# Side-chain swaps in a minibinder against an Mrr-like N-terminal domain

The starting design was a 94-residue helical minibinder that sat with its third and fourth helices against the target, a restriction system protein Mrr-like N-terminal domain-containing protein from Actinomycetota (the sequence may be one domain of it).

Target sequence: MSRRDLVHILDALWTASGGRPNVGMSVSDLDIAIGRGRRDMRTPLNLQSLNEDGRAAPLPDGTWALTPAGIDWLKQDRELSDR

Starting design: SSLSPSQRSILRAIRRFIAAARDKDKREEARRLGRAALEEMRRSPESDPELFEIMDLMFELLNRADPDNPKGREEIEKGIGYLEEAVRYFEAEQ

This is the structural model for those sequences.
Amino acid sequence: MSRRDLVHILDALWTASGGRPNVGMSVSDLDIAIGRGRRDMRTPLNLQSLNEDGRAAPLPDGTWALTPAGIDWLKQDRELSDR
Amino acid sequence: SSLSPSQRSILRAIRRFIAAARDKDKREEARRLGRAALEEMRRSPESDPELFEIMDLMFELLNRADPDNPKGREEIEKGIGYLEEAVRYFEAEQ
Repeated sequence: MSRRDLVHILDALWTASGGRPNVGMSVSDLDIAIGRGRRDMRTPLNLQSLNEDGRAAPLPDGTWALTPAGIDWLKQDRELSDR
Repeated sequence: SSLSPSQRSILRAIRRFIAAARDKDKREEARRLGRAALEEMRRSPESDPELFEIMDLMFELLNRADPDNPKGREEIEKGIGYLEEAVRYFEAEQ
């Protein structure tokens, strides 16, 4: 499992949502945003891992959004990278 | 399109892993089959790197999911579906 792939997905979700929870992004749009081809089966598996960690969650419409915990984690990750 | 003997062997190994992974009582067999499939793919110059990553991600999912938890079983079934689709796509591309 690649930490960079998971962070890349979280960053894409952040960009789409403006850092807000419950703003969904489709898997296909996510594939485009992170430079993957269509129907890349790594993406739904990566999202399952992020869901297990509590950082991303599916919405009722089948899109994926940051959770509050994912937002906090990404803020902290960026703050440490800036130092 | 035509598959090489090595490619057919790899797909057969992945399918044997899938069959075992569906059975909660065959978890140790599924782990052995998954490890063997990954090792075979690693040794093969004809192995598809994307298929390898998907198989590796599925193997990690199998290892972490709780087989006695309905959510864990549901996640395994979703992962199997993704791996099956990847296999179908790989076969179609050859």

All structures and binding outcomes here were computed, and none was measured.

The binder covered a target helix and the loop leading into it. On binder helix 3, Glu53 formed a salt bridge with target Arg42, Ile54 and Leu57 lay across target Met41, Arg42 and Leu45, and Glu60 hydrogen-bonded to the backbone of target Met1. On helix 4, Tyr82 rested on target Met41, Pro44 and Leu45, while Glu85 paired with target Arg39.

All swaps were in the binder. Each trial was made from, and compared with, the current lead, meaning the best design so far, and its swaps were carried forward only if predicted binding improved.

## 1. Glu50Asp

Glu50, on helix 3, sat close to the like charge of target Asp40. After Glu50Asp, the interface was predicted to be less stable. The variant could not be placed reliably on the target, so its contacts offered no explanation for why a shorter side chain of the same charge fared worse.

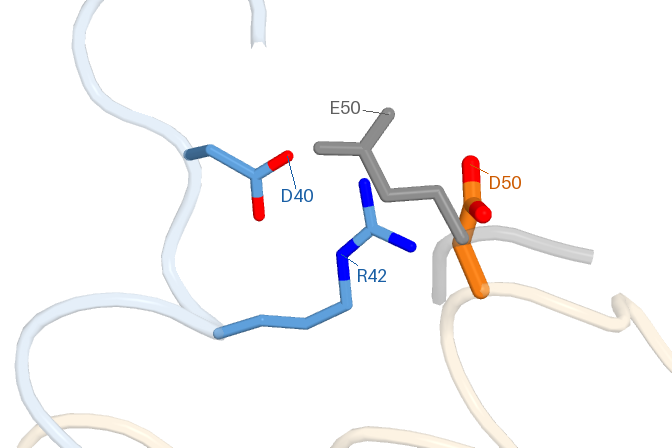
Glu50Asp is shown with target Asp40 and Arg42, the old side chain in gray, the new one in orange and target residues in blue. Dashes in these pictures mark polar contacts in a single prediction; the discussion ignores those that don't recur across predictions.

## 2. Arg64Lys

Arg64, at the end of helix 3, grazed target Gln48, Ser49 and Glu52. With Arg64Lys, predicted binding weakened. No dependable arrangement of the complex emerged. Lysine retains the positive charge but lacks arginine's broad guanidinium group, which may have mattered in this design.

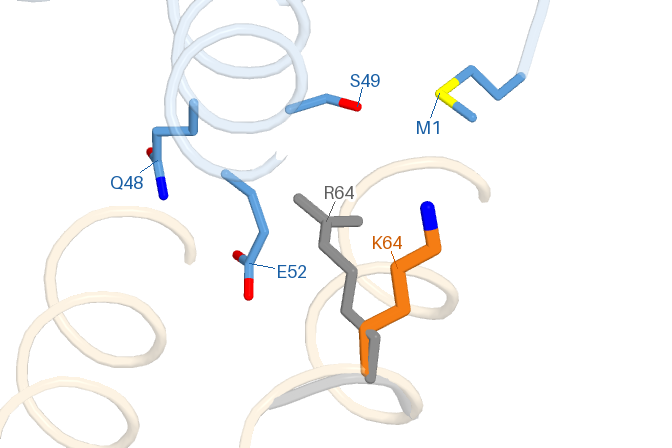
Arg64Lys is overlaid on the earlier design's pose, with target Met1, Gln48, Ser49 and Glu52.

## 3. Glu85Asp

Glu85, on helix 4, formed a salt bridge with target Arg39 and leaned against target Met41. The computed reading on Glu85Asp was a probable loss in affinity. The variant's placement was uncertain, but aspartate is one methylene shorter and may have been unable to reach the arginine while covering the methionine.

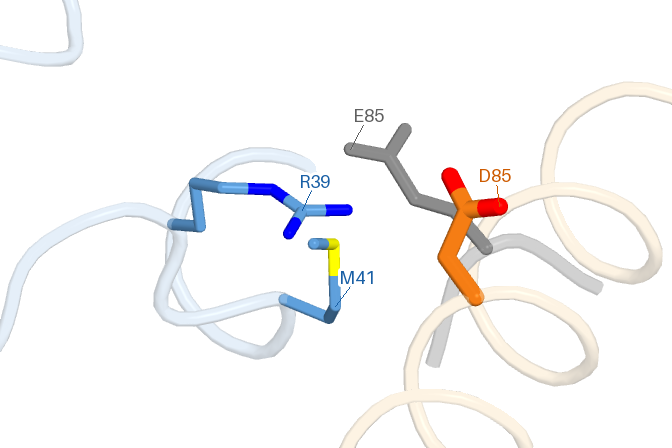
Glu85Asp is shown with target Arg39 and Met41.

## 4. Glu75Asp

Glu75, on helix 4, made only marginal contact with target Gln48. Bearing Glu75Asp, the binder was predicted to bind less strongly. The model did not settle on a trustworthy complex. The swap preserved the negative charge, and drawing that charge closer to the binder's backbone apparently did not suit the site.

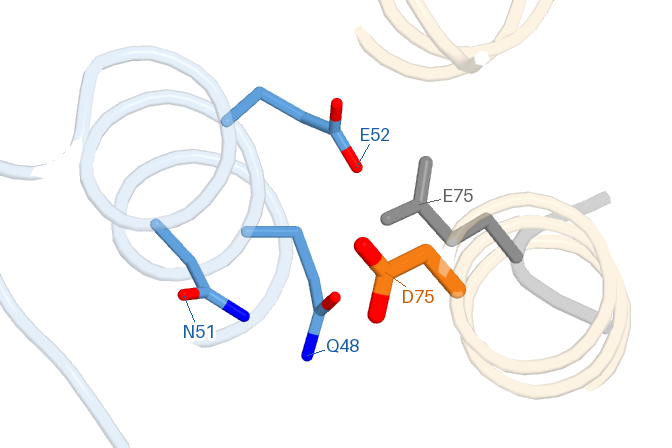
Glu75Asp is shown with target Gln48, Asn51 and Glu52.

## 5. Arg64His

This swap replaced Arg64, which lightly brushed target Gln48, Ser49 and Glu52. Introduced into the current lead, still the starting design, Arg64His produced a predicted loss in binding. Its bound geometry was unresolved. Histidine is shorter and mostly uncharged at neutral pH, so it was plausibly a poorer partner for the acidic surface around target Glu52.

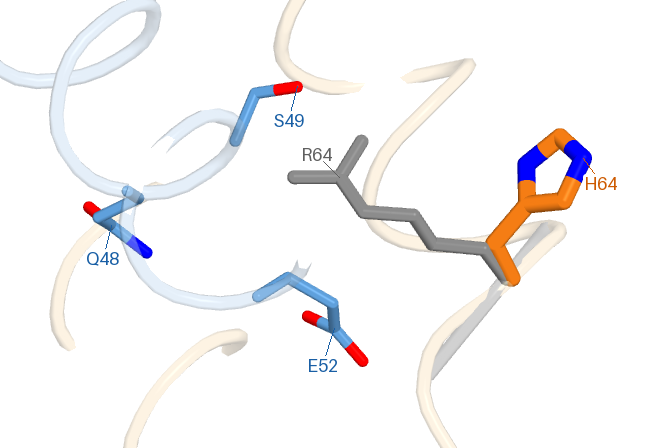
Arg64His is overlaid on the earlier design's pose, with target Gln48, Ser49 and Glu52.

## 6. Glu75Thr

Glu75, at the fringe of target Gln48, was exchanged for a small, neutral hydroxyl side chain. The modelled interface after Glu75Thr was more stable, and the variant became the current lead.

Thr75 hydrogen-bonded to target Glu52. Helix 3 also gained contacts, with Leu57 meeting target Asn46 and Leu61 meeting target Gln48 and Ser49. Threonine can donate a hydrogen bond to a carboxylate that glutamate or aspartate would repel, which may have let the binder settle closer. Given the aspartate result in trial 4, shortening alone was an unlikely explanation.

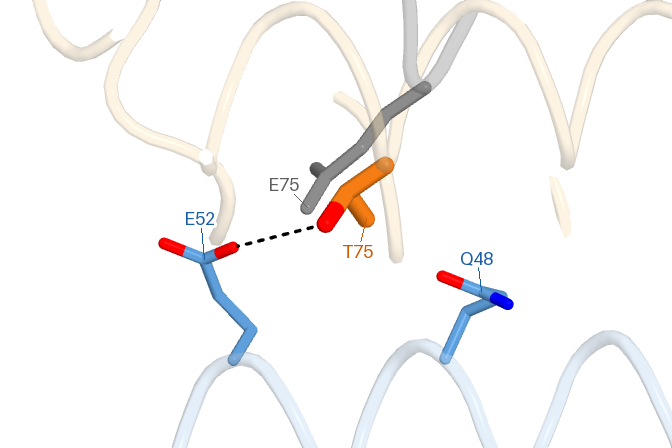
Glu75Thr is shown with target Gln48 and Glu52.

## 7. Glu53Lys + Lys78Arg

Glu53 lay against target Arg42 in a salt bridge, and Lys78 rested on target Gln48. With Glu53Lys + Lys78Arg, predicted binding held roughly steady, and neither swap was kept.

Lys53 still touched target Arg42, now as a like charge, and Arg78 stayed on target Gln48. Elsewhere, binder Glu93 gained a salt bridge with target Arg39, while binder Ile54 and Tyr89 gained contact with target Arg42 and Met41, respectively. Binder Leu57 lost target Asn46, and binder Tyr82 lost target Met41. The gains may have offset the losses and the repulsion, although neither swap was tested alone.

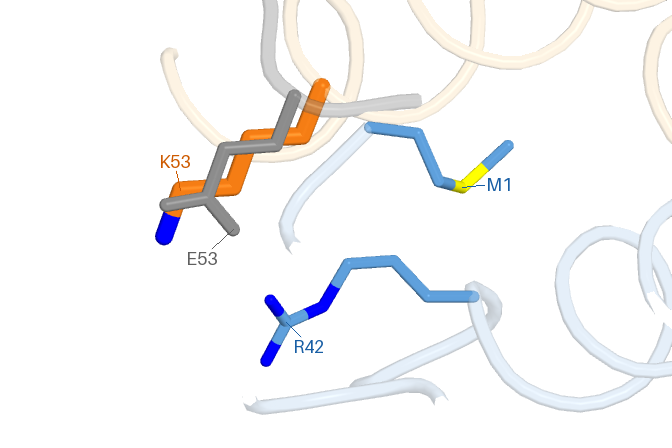
Glu53Lys is shown with target Met1 and Arg42.

## 8. Lys78Tyr

Lys78, on helix 4, lay against target Gln48. The prediction for Lys78Tyr pointed to a large loss in affinity. No reliable binding mode was found. Arginine had been tolerated here alongside another swap, suggesting that a long, flexible, positive side chain fitted where a rigid aromatic ring did not.

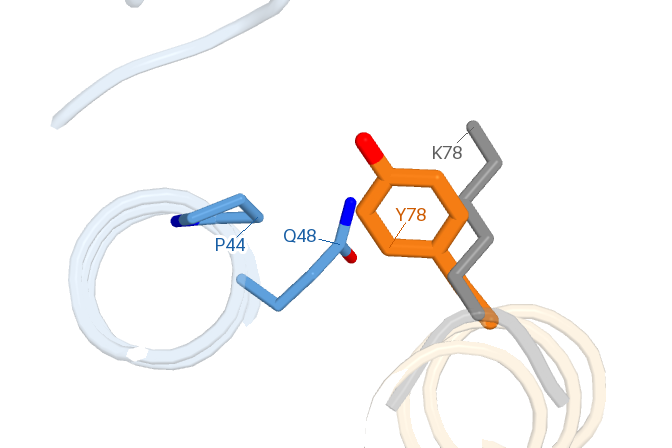
Lys78Tyr is shown with target Pro44 and Gln48.

## 9. Leu57Tyr

Leu57, midway along helix 3, nestled among target Arg42, Leu45 and Asn46. Bearing Leu57Tyr, the binder was expected to bind far less strongly. The complex was too uncertain for contacts to be assigned. Tyrosine was probably too bulky for this central space and may have forced the helices apart.

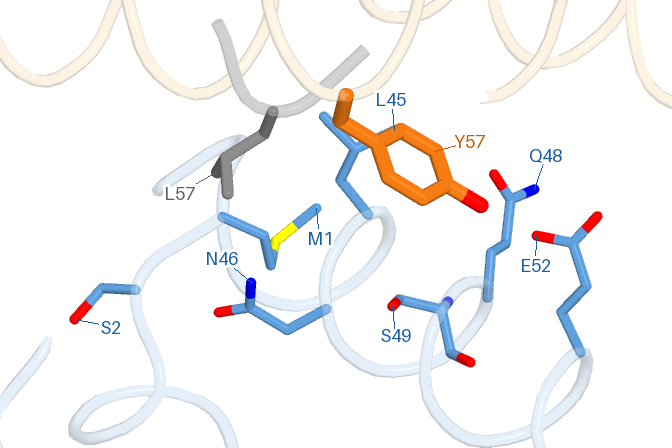
Leu57Tyr is shown with nearby target residues, including Ser2, Leu45, Asn46 and Ser49.

## 10. Leu57Glu + Ala65Asp

Leu57 contacted target Arg42, Leu45 and Asn46, while Ala65, in the loop after helix 3, just reached target Glu52. Introduced into the current lead, Leu57Glu + Ala65Asp produced a large computed loss in binding. The variant had no well-defined position on the target. Burying a charge against target Leu45 or adding an acid beside target Glu52 could each have been costly, and the trial did not separate them.

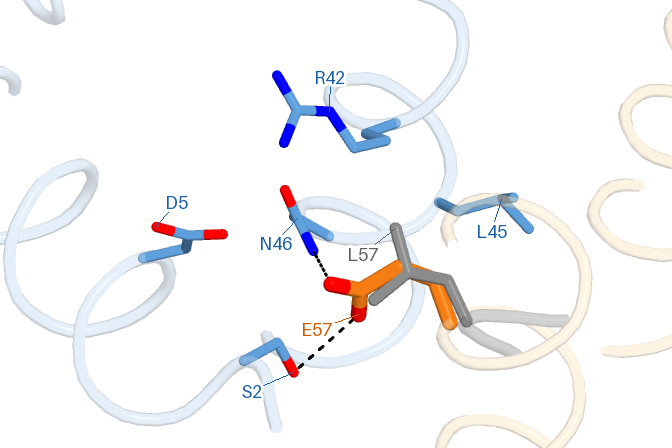
Leu57Glu is shown with target Ser2, Asp5, Arg42, Leu45 and Asn46.

## 11. Glu50Asp + Tyr89Gln

Glu50 sat near the negative charge of target Asp40, and Tyr89, on helix 4, lay against target Arg39. After Glu50Asp + Tyr89Gln, the interface was predicted to be far more stable. Both swaps joined Glu75Thr in the current lead.

Asp50 now rested on target Arg42 and formed a salt bridge with it, Gln89 hydrogen-bonded to the backbone of target Arg39, and binder Ile54 gained contact with target Arg42. Trading a repulsion for an attraction while securing the target loop plausibly explained the gain. However, Glu50Asp alone had been unfavorable in the starting design. Any benefit from it may have depended on Thr75 or Gln89, and neither new swap could be credited separately.

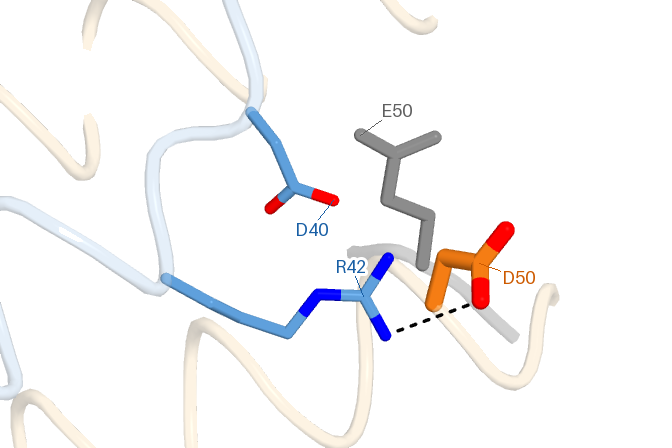
Glu50Asp is shown with target Asp40 and Arg42.

## 12. Arg64Lys

In the current lead, Arg64 formed a salt bridge with target Asp53. With Arg64Lys, predicted binding improved, and the swap was carried forward.

Lys64 kept that bridge, hydrogen-bonded to target Ser49 and lay against target Glu52 and Asp53. The same swap had been unfavorable in trial 2, when the arginine only skimmed the target. The intervening swaps may have seated this end of helix 3 so that lysine's compact ammonium group could fit among the polar side chains.

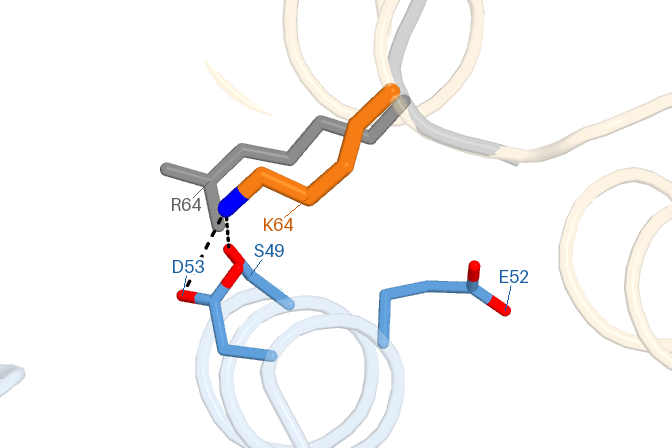
Arg64Lys is shown with target Ser49, Glu52 and Asp53.

## 13. Leu61Tyr + Lys78His

Leu61, on helix 3, covered target Gln48 and Ser49, and Lys78 met the same glutamine from helix 4. The computed reading on Leu61Tyr + Lys78His was a large drop in affinity. No credible complex was obtained. Rigid rings may have crowded target Gln48, consistent with trial 8, but either swap could have been responsible.

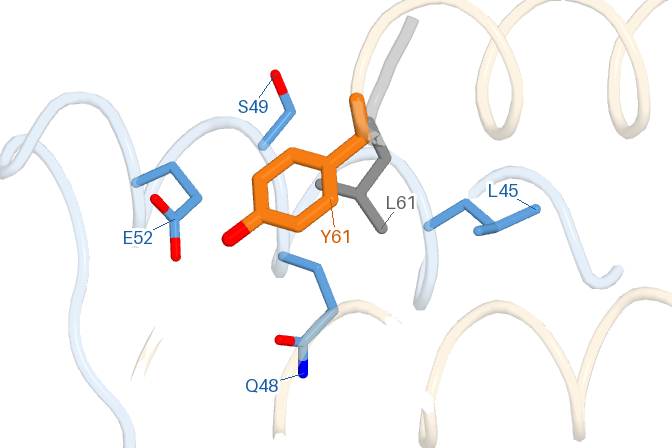
Leu61Tyr is overlaid on the earlier design's pose, with target Leu45, Gln48, Ser49 and Glu52.

## 14. Leu61Ser + Lys64Arg

Leu61 rested on target Gln48 and Ser49, while Lys64 engaged target Ser49, Glu52 and Asp53. Bearing Leu61Ser + Lys64Arg, the binder was predicted to bind much less strongly.

Ser61 scarcely reached target Gln48. Arg64 retained the hydrogen bond to target Ser49 and the salt bridge with target Asp53, though it no longer lay snugly against the latter. Binder Leu57 gained target Met1, but binder Met58 lost target Leu45, and binder Thr75 lost its hold on target Glu52. Undoing trial 12 presumably accounted for part of the loss. The remainder may have come from removing leucine's bulk, which seemed to support the neighboring contacts.

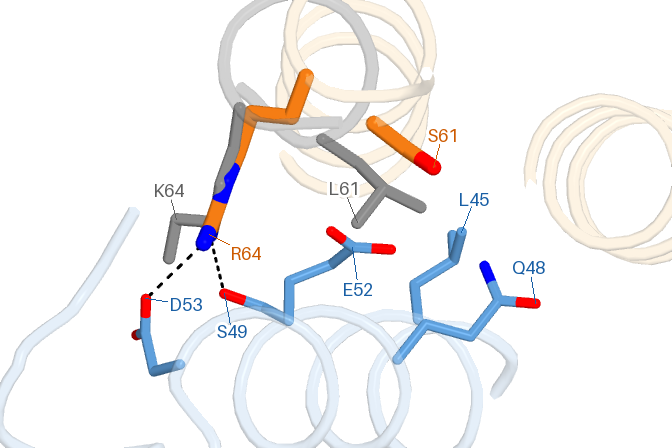
Leu61Ser and Lys64Arg are shown with target Leu45, Gln48, Ser49, Glu52 and Asp53.

## 15. Glu74Ala

Glu74, on helix 4, had no persistent contact with the target. Introduced into the current lead, Glu74Ala produced essentially no net change in predicted binding and was not retained. Ala74 likewise found no partner, which probably explained the tolerance. Binder Glu53 no longer sat near the like charge of target Asp5, without evident benefit.

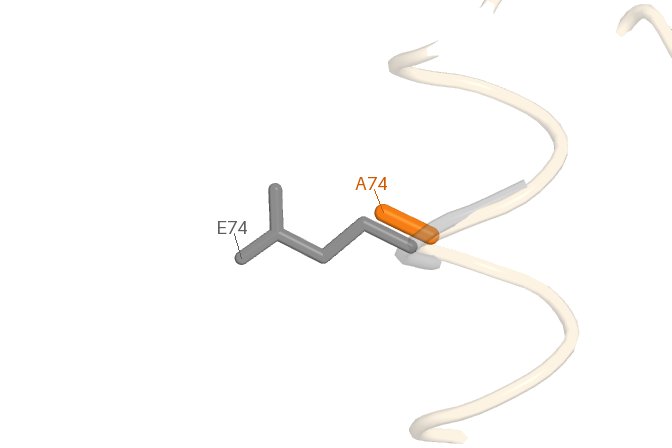
Glu74Ala is shown with no target residue near enough to be drawn.

## 16. Leu57Asn

Leu57 now sat among target Ser2, Arg42, Leu45 and Asn46. After Leu57Asn, the modelled interface was far less stable.

Asn57 still touched target Leu45 and hydrogen-bonded to target Asn46, but it gave up target Ser2 and Arg42, and binder Ile54 lost target Met41. Asparagine is close to leucine in size, so the loss suggested a need for nonpolar surface. A buried amide must shed its bound water, and the new hydrogen bond may not have repaid that cost.

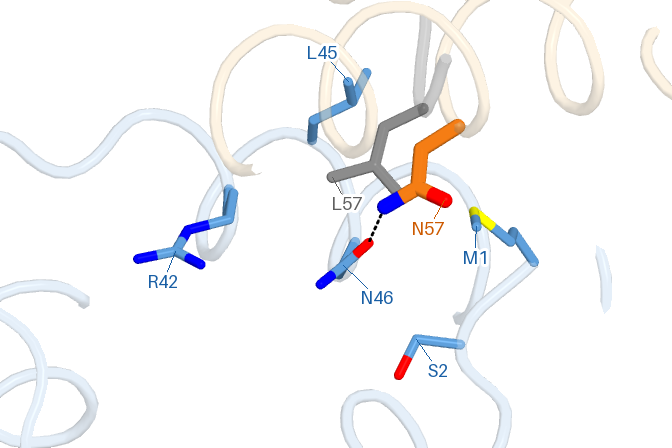
Leu57Asn is shown with target Met1, Ser2, Arg42, Leu45 and Asn46.

## 17. Leu57Ser + Asp66Arg

Leu57 contacted target Ser2, Arg42, Leu45 and Asn46, and the binder's loop residue Asp66 grazed target Glu52. With Leu57Ser + Asp66Arg, predicted binding weakened sharply.

Ser57 offered only a hydrogen bond to target Asn46, and Arg66 remained at the margin of target Glu52 despite its complementary charge. Target Arg42 lost its close packing with binder Asp50 and its salt bridge with binder Glu53. A gap left by the small serine would fit the other results at position 57, although a contribution from Asp66Arg could not be excluded.

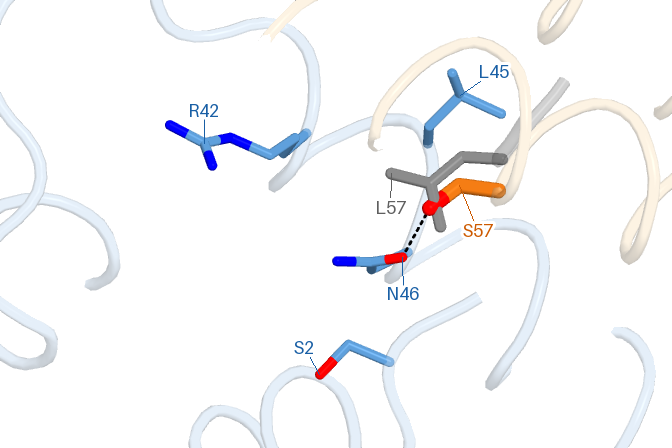
Leu57Ser is shown with target Ser2, Arg42, Leu45 and Asn46.

## 18. Lys26Leu + Phe90Leu

Neither Lys26, in a binder loop, nor Phe90, on helix 4, touched the target consistently. The prediction for Lys26Leu + Phe90Leu was a probable loss in affinity. Neither leucine made a lasting target contact, so the interface did not explain the result. An effect on the binder's own fold was possible.

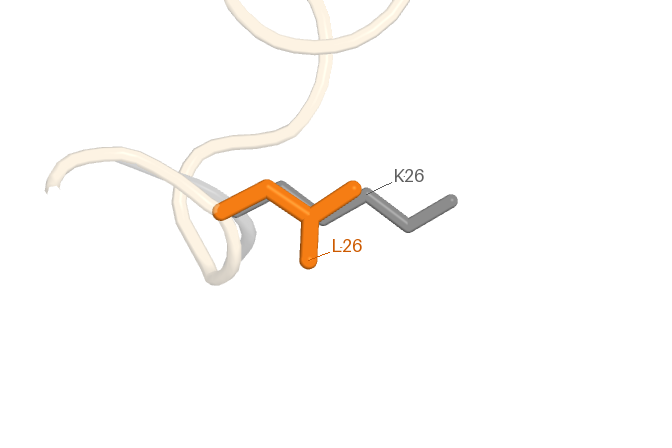
Lys26Leu is shown with no target residue near enough to be drawn.

## The final design and what the target favors

The best design was that of trial 12, carrying Glu50Asp + Arg64Lys + Glu75Thr + Tyr89Gln. Its predicted binding was far better than that of the starting design, and its interface was modelled with confidence.

Final design: SSLSPSQRSILRAIRRFIAAARDKDKREEARRLGRAALEEMRRSPESDPDLFEIMDLMFELLNKADPDNPKGRETIEKGIGYLEEAVRQFEAEQ

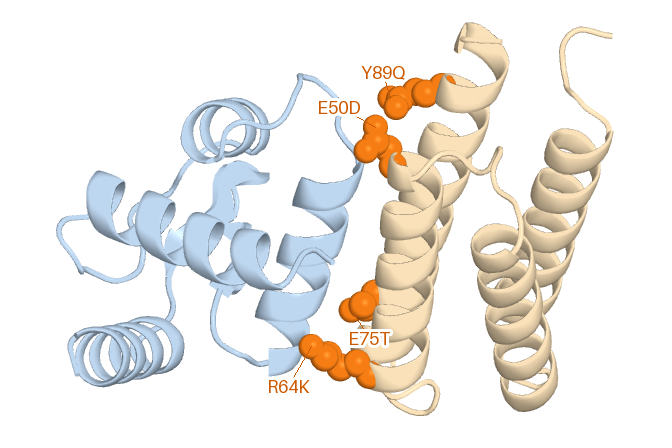
The whole final complex is shown with the target in pale blue, the binder in pale orange and the side chains that differ from the start as orange spheres.

The predictions favored a nonpolar center running along the target helix from Met41 to Ser49, supplied by binder Ile54, Leu57, Met58, Leu61, Tyr82 and Ala86. The evidence was clearest for leucine at position 57, where both a larger ring and a similarly sized amide caused large predicted losses. Leu61 also appeared important, though it was changed only in paired swaps. The other central residues were never varied.

Around that center, the predictions favored polar groups matched to their neighbors. At one end, binder Asp50 and Glu53 paired with target Arg42, Gln89 bonded to the target loop's backbone, and Glu85, preferred over aspartate, lay on target Met41. At the other, binder Lys64 and the neutral Thr75 complemented target Glu52 and Asp53, while a flexible, positive side chain at binder position 78 lay on target Gln48.

The predictions argued against aromatic or polar replacements for Leu57 and probably Leu61, a ring at position 78, and an acid at position 75. Swaps away from the interface brought no predicted gain. Asp50 and Lys64 were favored only in the company of other swaps, so these preferences applied to the assembled interface and might not transfer singly.